# Designing a minibinder against zinc finger protein 207

The target is an arthropod zinc finger protein 207, possibly just one domain of it. The site combines helical residues, including Glu23, Lys24, Pro48, Ile52, His53 and Gln56, with loop residues such as Tyr45, Glu78, Phe80 and Asp83.

Target sequence: MGRKKKKASKPWCWYCNREFDDEKILVQHQKAKHFKCHICHKKLYTGPGLSIHCMQVHKETVDKVPNSLPNRSNIEIEIFGMDGIPTEDVREHERQKNGGKSDSDDDEPAAKKKLKYL

Starting binder, 64 residues: DILELIEEFFKKFDKKDFKYIKKIYRKLQKYFRKNGGKLDKEEYIVFEEIFDFVIEIYIKRRLS

Predicted starting complex, target first:
Amino acid sequence: MGRKKKKASKPWCWYCNREFDDEKILVQHQKAKHFKCHICHKKLYTGPGLSIHCMQVHKETVDKVPNSLPNRSNIEIEIFGMDGIPTEDVREHERQKNGGKSDSDDDEPAAKKKLKYL
Amino acid sequence: DILELIEEFFKKFDKKDFKYIKKIYRKLQKYFRKNGGKLDKEEYIVFEEIFDFVIEIYIKRRLS
Repeated sequence: MGRKKKKASKPWCWYCNREFDDEKILVQHQKAKHFKCHICHKKLYTGPGLSIHCMQVHKETVDKVPNSLPNRSNIEIEIFGMDGIPTEDVREHERQKNGGKSDSDDDEPAAKKKLKYL
Repeated sequence: DILELIEEFFKKFDKKDFKYIKKIYRKLQKYFRKNGGKLDKEEYIVFEEIFDFVIEIYIKRRLS
């Protein structure tokens, strides 16, 4: 009923906006797609973990999260599953999921406007 | 210092507190940044394996 429409959001990946059935699957996705070392293929648990691993083990600088949206590639942001996602980005994710059905309540999401041209 | 943080983490890990995992990880990152990367490769590998082990247990507990 109403809970199905806007209740608990499904776990989703901050880096690419894909949704998952549970947070375990989301964590495995992030390790495989966003936190995997391109040299030794070790799967790390966070962006900072990947960055430090590459520098400490391989002497390689990794400054952007692989396979991420351009505005969400900052490797210094600590996201693990749903943990650490900025509140503003949670609202934007729900807004995109709704297809902008409440555009008259707020003028418009600025991020949606920018995505249209970038 | 760093080992004390890791030991304290293991004592409290049964609470499934991912924020506590992140807190320890943040302190180690801050230590690394403050000390200009003085954490050598062997020390980092041990840290990395401990975090892998801890996080894997955390995920397995969420499954059960």

Every structure and binding effect described here comes from computation, not experiment. All mutations are in the binder, and each trial modifies the best design so far.

## Trial 1: isoleucine 55 to phenylalanine

Problem. Ile55, in the binder's third helix, has no assignable contacts because the starting design cannot be reliably placed on the target. Is predicted binding gained or reduced with this mutation?

Solution. Gained, and the mutation is kept. Phe55 packs against target Tyr45 and Phe80, probably anchoring the helix among these aromatic rings.

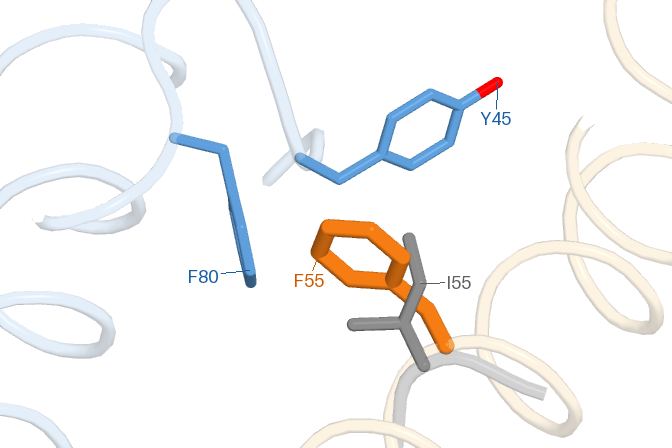
Isoleucine 55 to phenylalanine beside target Tyr45 and Phe80, with the old side chain gray, the new one orange and target residues blue. The close-ups each come from a single predicted structure, whose polar contacts are dashed; the description keeps to bonds found in a majority of the models.

## Trial 2: glycine 37 to glutamate, glutamate 48 to methionine, tyrosine 58 to leucine, arginine 62 to lysine

Problem. Loop residue Gly37 grazes target Gln56. In helix 3, Glu48 lies against target Lys42, Leu44 and His53, hydrogen-bonding to the last; Tyr58 meets target Phe80; and Arg62 forms salt bridges with target Glu23 and Asp83. Should these mutations be avoided?

Solution. Together, yes: predicted binding drops sharply, and they are discarded. No dependable binding arrangement remains. Losing the Tyr58 ring may contribute, but no mutation is isolated.

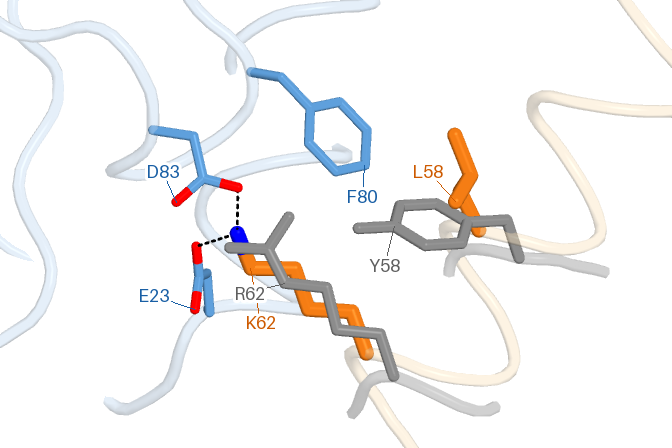
Arginine 62 to lysine and tyrosine 58 to leucine, with target Glu23, Phe80 and Asp83.

## Trial 3: glycine 36 to proline, glutamate 48 to methionine

Problem. Loop residue Gly36 brushes target Gln56, and Glu48 hydrogen-bonds to target His53. Does this variant weaken or strengthen the modelled association?

Solution. It weakens it greatly and is set aside. The binder's placement becomes uncertain. Proline stiffens a loop and methionine cannot replace glutamate's hydrogen bond, but the contacts do not establish a cause.

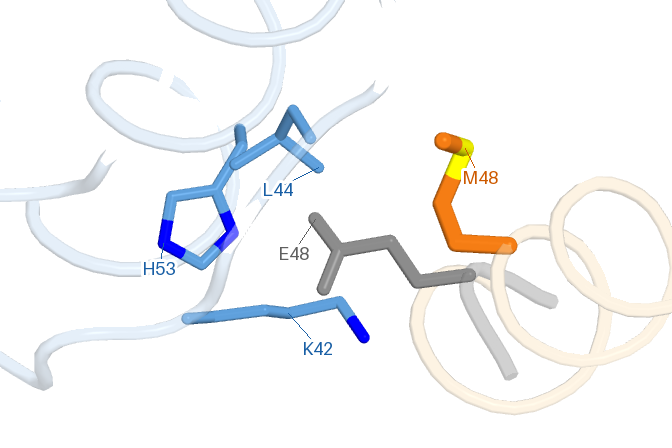
Glutamate 48 to methionine, with target Lys42, Leu44 and His53.

## Trial 4: phenylalanine 32 to tyrosine, arginine 33 to glutamate, leucine 39 to isoleucine, glutamate 49 to glycine

Problem. In helix 2, Phe32 rests on target Ile52, while Arg33 skims target Pro48 and Ile52. Loop residue Leu39 grazes target Gln56; Glu49 has no steady partner. Is predicted binding gained or reduced?

Solution. Neither; it is about the same, and the mutations are not kept. Tyr32 and Ile39 preserve the old contacts, which may explain why, while Glu33 and Gly49 make no lasting ones. Binder Phe18 newly reaches target Phe80 and Asp83, and binder Lys22 target Glu78, without net benefit.

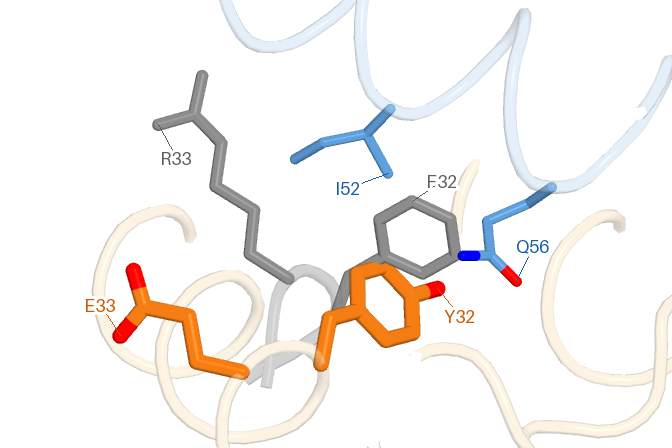
Phenylalanine 32 to tyrosine and arginine 33 to glutamate, with target Ile52 and Gln56 and the old binder superimposed on the new pose.

## Trial 5: glutamate 4 to arginine, arginine 33 to leucine, leucine 39 to valine, arginine 62 to lysine

Problem. Glu4, in helix 1, has no steady target contact. Arg33 and Leu39 touch the target lightly, and Arg62 pairs with target Glu23 and Asp83. Should these mutations be avoided?

Solution. No, they boost predicted binding and carry forward. Leu33 packs on target Ile52, a plausible hydrophobic gain. Val39 still grazes target Gln56, while Arg4 and Lys62 hold no partner, so the Arg62 salt bridges appear dispensable. Binder Arg26 gains packing on target Glu78, and binder Glu56 packs against and hydrogen-bonds to target Tyr45.

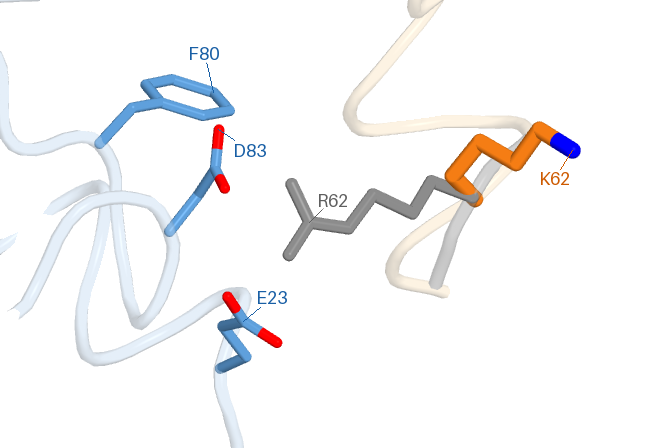
Arginine 62 to lysine, with target Glu23, Phe80 and Asp83.

## Trial 6: arginine 26 to methionine, tyrosine 44 to leucine

Problem. Arg26, in helix 2, forms a salt bridge with target Glu78. Tyr44, in helix 3, spans target Ile52, His53, Gln56 and Val57. Does this variant weaken or strengthen the modelled association?

Solution. It weakens it severely and is rejected. The binder no longer docks convincingly, perhaps because methionine lacks the charge, leucine lacks the broad ring, or both.

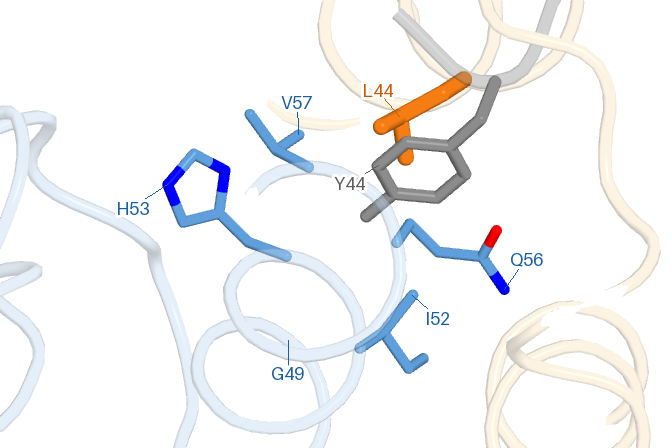
Tyrosine 44 to leucine, with target Ile52, His53, Gln56 and Val57.

## Trial 7: glutamate 48 to methionine, phenylalanine 51 to serine

Problem. Glu48 still contacts target Lys42, Leu44 and His53. Nearby Phe51 has no steady partner. Is predicted binding gained or reduced?

Solution. Gained, and both mutations stay. Met48 only brushes target Lys42 and Leu44, and Ser51 target Tyr45. Binder Gln29 trades packing on target Ile52 for a hydrogen bond to target Glu78. Binder Leu33 and Phe47 gain packing on target Pro48 and Ile52, respectively, while binder Arg26 and Lys41 lose it on target Glu78 and Val57. Removing a bulky ring may let the helices resettle. Met48, present in two earlier losses, is evidently tolerated here.

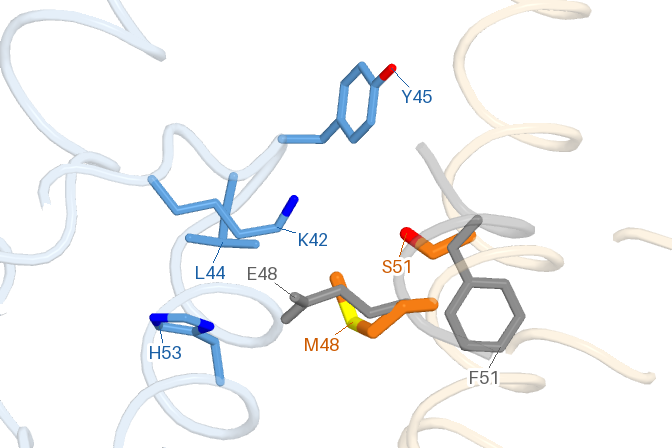
Glutamate 48 to methionine and phenylalanine 51 to serine, with target Lys42, Leu44, Tyr45 and His53.

## Trial 8: glutamine 29 to tryptophan, leucine 33 to phenylalanine, phenylalanine 47 to glutamine, leucine 63 to phenylalanine

Problem. Gln29 touches target Pro48 and hydrogen-bonds to target Glu78. Leu33 covers target Pro48 and Ile52, Phe47 shares target Ile52, and Leu63 rests on target Glu23 and Lys24. Should these mutations be avoided?

Solution. As a set, yes: predicted binding plunges, and they are dropped. No reliable complex emerges. The new rings may crowd the interface, while glutamine removes hydrophobic cover from target Ile52.

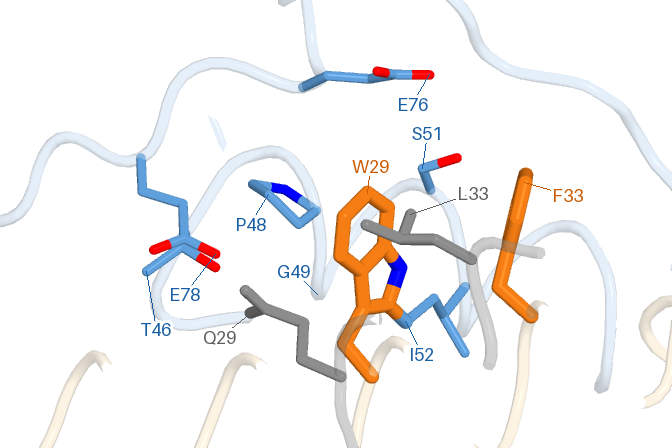
Glutamine 29 to tryptophan and leucine 33 to phenylalanine, with target Pro48, Ile52 and Glu78.

## Trial 9: valine 39 to methionine, tyrosine 44 to glutamate

Problem. Val39 skims target Gln56, and Tyr44 lies across target Ile52, His53, Gln56 and Val57. Does this variant weaken or strengthen the modelled association?

Solution. It weakens it greatly and is discarded. The binder's position is unresolved. A charge probably suits this partly hydrophobic patch poorly, and both variants lacking a ring at 44 have lost, though each carries another mutation.

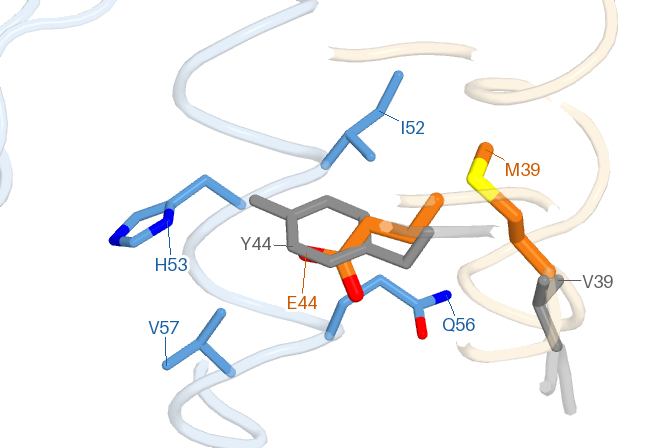
Tyrosine 44 to glutamate and valine 39 to methionine, with target Ile52, His53, Gln56 and Val57.

## Trial 10: lysine 12 to alanine, glutamine 29 to alanine

Problem. Lys12, in helix 1, has no steady target contact. Gln29 meets target Pro48 and hydrogen-bonds to target Glu78. Is predicted binding gained or reduced?

Solution. Gained, and both alanines are kept. Ala29 just brushes target Ile52, and Ala12 has no partner. The contacts do not explain the gain; alanine may stabilize the helices or allow a closer fit.

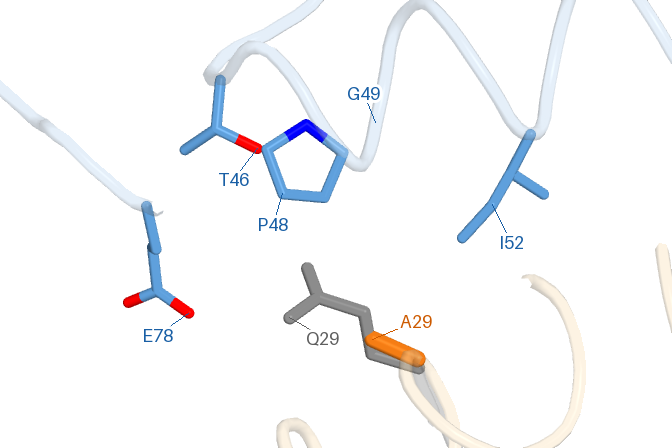
Glutamine 29 to alanine, with target Pro48, Ile52 and Glu78.

## Trial 11: glycine 36 to serine, phenylalanine 47 to asparagine

Problem. The Gly36 backbone now hydrogen-bonds to target Gln56, and Phe47 packs on target Ile52. Should these mutations be avoided?

Solution. Together, yes: predicted binding falls steeply, and neither is kept. No trustworthy pose survives. Serine could retain a backbone bond, so suspicion falls more on the polar replacement of Phe47, as in trial 8.

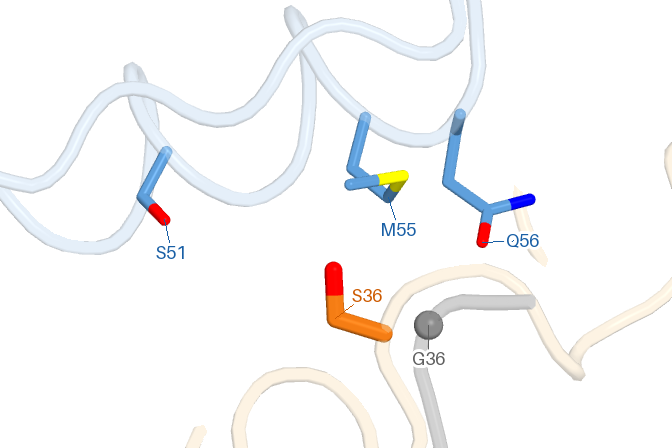
Glycine 36 to serine, with target Ser51, Met55 and Gln56.

## Trial 12: phenylalanine 32 to methionine, glycine 36 to proline, valine 46 to arginine

Problem. Phe32 rests on target Ile52, Gly36 bonds to target Gln56, and Val46, in helix 3, has no steady partner. Does this variant weaken or strengthen the modelled association?

Solution. It strengthens it and becomes the best design so far. Met32 and Pro36 preserve the old contacts, Arg46 adds none, and binder Val39 now packs on target Gln56. Proline may steady the loop here, though its part in trial 3's losing pair suggests that context matters.

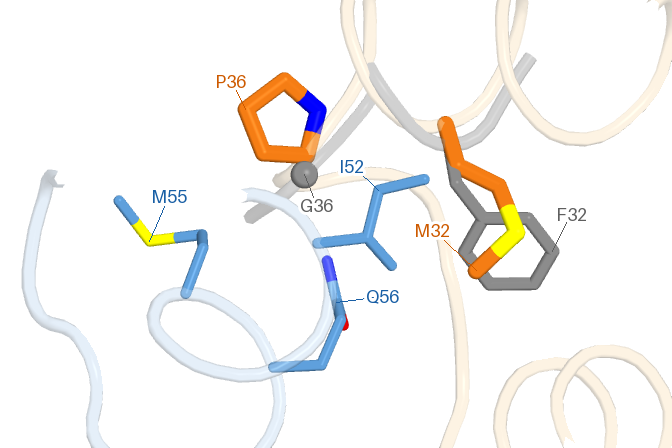
Glycine 36 to proline and phenylalanine 32 to methionine, with target Ile52, Met55 and Gln56.

## Trial 13: alanine 29 to arginine, tyrosine 44 to phenylalanine, leucine 63 to aspartate, serine 64 to aspartate

Problem. Ala29 grazes target Ile52. Tyr44 covers its patch and now hydrogen-bonds to target His53. Leu63 lies on target Glu23 and Lys24, and terminal Ser64 brushes the latter. Is predicted binding gained or reduced?

Solution. Reduced, so the mutations are dropped. Arg29 and Asp63 form salt bridges with target Glu78 and Lys24, respectively, and Asp64 has no partner. Phe44 keeps the packing but lacks the hydroxyl for target His53. Binder Tyr25 and Lys62 gain contacts, but binder Lys22 and Arg26 lose salt bridges to target Asp83 and Glu78, and Val39 loses its packing. These losses probably outweigh the gains.

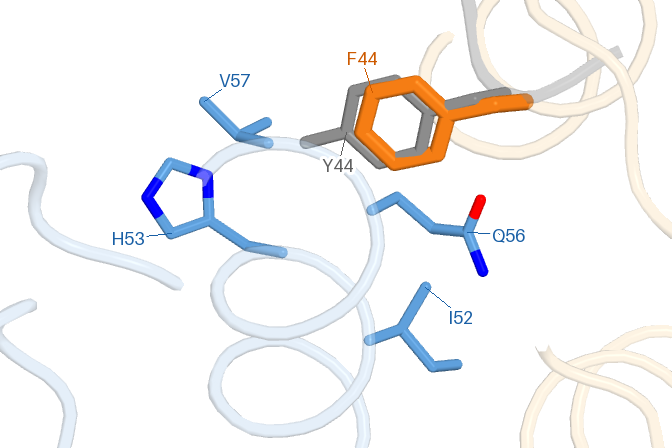
Tyrosine 44 to phenylalanine, with target Ile52, His53, Gln56 and Val57.

## Trial 14: leucine 33 to glutamate, proline 36 to glutamine, phenylalanine 55 to serine, glutamate 56 to aspartate

Problem. Leu33 covers target Pro48 and Ile52, and Pro36 bonds to target Gln56. Phe55 contacts target Tyr45, Thr46 and Phe80; binder Glu56 hydrogen-bonds to target Tyr45. Should these mutations be avoided?

Solution. Collectively, yes: predicted binding drops sharply, and they are rejected. The binder cannot be placed with confidence. Losing Phe55 is a likely contributor, given trial 1, while Glu33 is tolerated in trial 4.

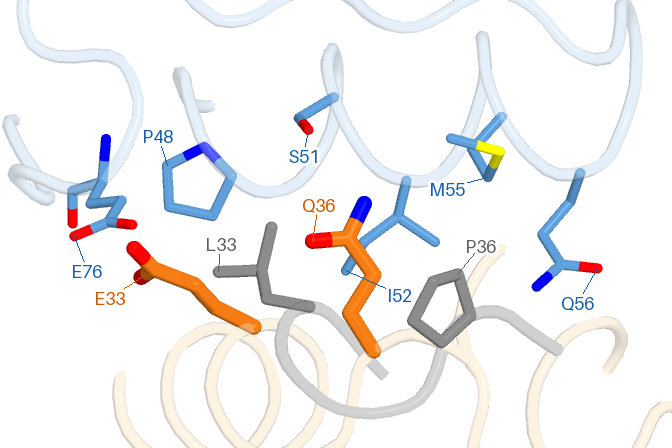
Leucine 33 to glutamate and proline 36 to glutamine, with target Pro48, Ile52 and Gln56.

## Trial 15: lysine 22 to valine, arginine 26 to glutamine, phenylalanine 47 to glutamine, isoleucine 59 to leucine

Problem. Lys22 pairs with target Asp83, and Arg26 with target Glu78 and Asp83. Phe47 packs on target Ile52, and Ile59 on target Phe80. Does this variant weaken or strengthen the modelled association?

Solution. It weakens it severely and is set aside. No credible docking remains. Removing two positive charges from an acidic patch could be responsible, as could another polar residue at 47.

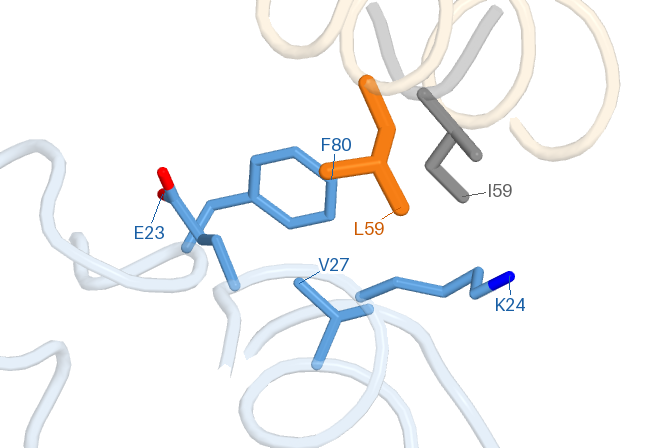
Isoleucine 59 to leucine, with target Glu23, Lys24, Val27 and Phe80.

## Trial 16: aspartate 1 to serine, lysine 15 to arginine, leucine 28 to isoleucine, glutamate 43 to serine

Problem. Asp1 starts the chain, and Lys15, Leu28 and Glu43 sit in helices 1, 2 and 3. None steadily touches the target. Is predicted binding gained or reduced?

Solution. Gained, and all four are kept. The new residues make no lasting target contacts either, so any explanation is indirect, perhaps involving the binder's fold or overall charge.

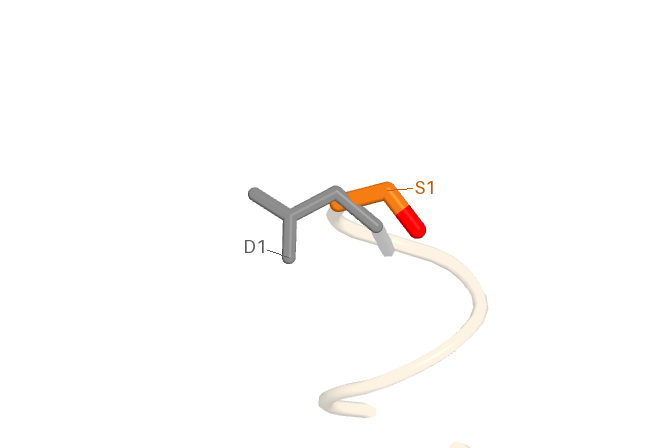
Aspartate 1 to serine, with no target residue close enough to be drawn.

## What the target wants

The best design overall comes from trial 16 and also carries the mutations of trials 1, 5, 7, 10 and 12. Its interface is confidently modelled, and its predicted binding is far better than the starting design's.

Final binder: SILRLIEEFFKAFDRKDFKYIKKIYRKIAKYMLKNPGKVDKESYIRFMEISDFVFEIYIKRKLS

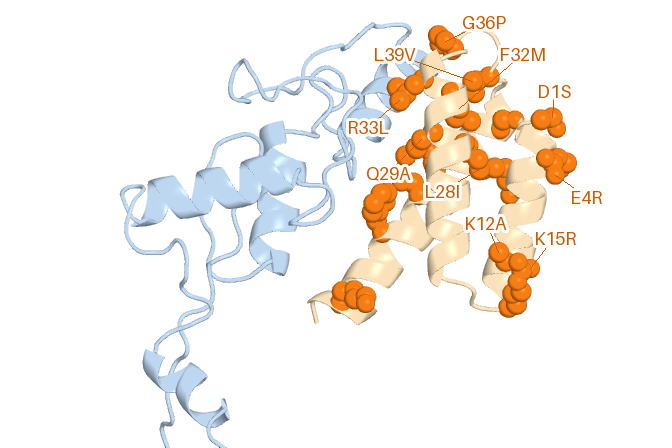
The final complex, with the target pale blue, the binder pale orange and side chains that differ from the start as orange spheres.

The predictions favor an aromatic residue at binder position 55, against target Tyr45 and Phe80; this is the only mutation tested alone. Binder Tyr58 and Ile59 add packing on target Phe80, binder Asp52 and Glu56 hydrogen-bond to target Tyr45, and binder Leu63 rests on target Glu23 and Lys24.

Around target Ile52, they favor hydrophobic side chains at binder positions 32, 33 and 47, and a tyrosine at 44 whose hydroxyl reaches target His53. Binder Pro36 and Val39 hold target Gln56. The acidic target residues Glu78 and Asp83 suit positive charges at binder positions 22 and 26.

With less certainty, since these mutations come in groups, the predictions argue against removing the rings at 44, 47 and 55, neutralizing 22 and 26, or placing a large side chain at 29.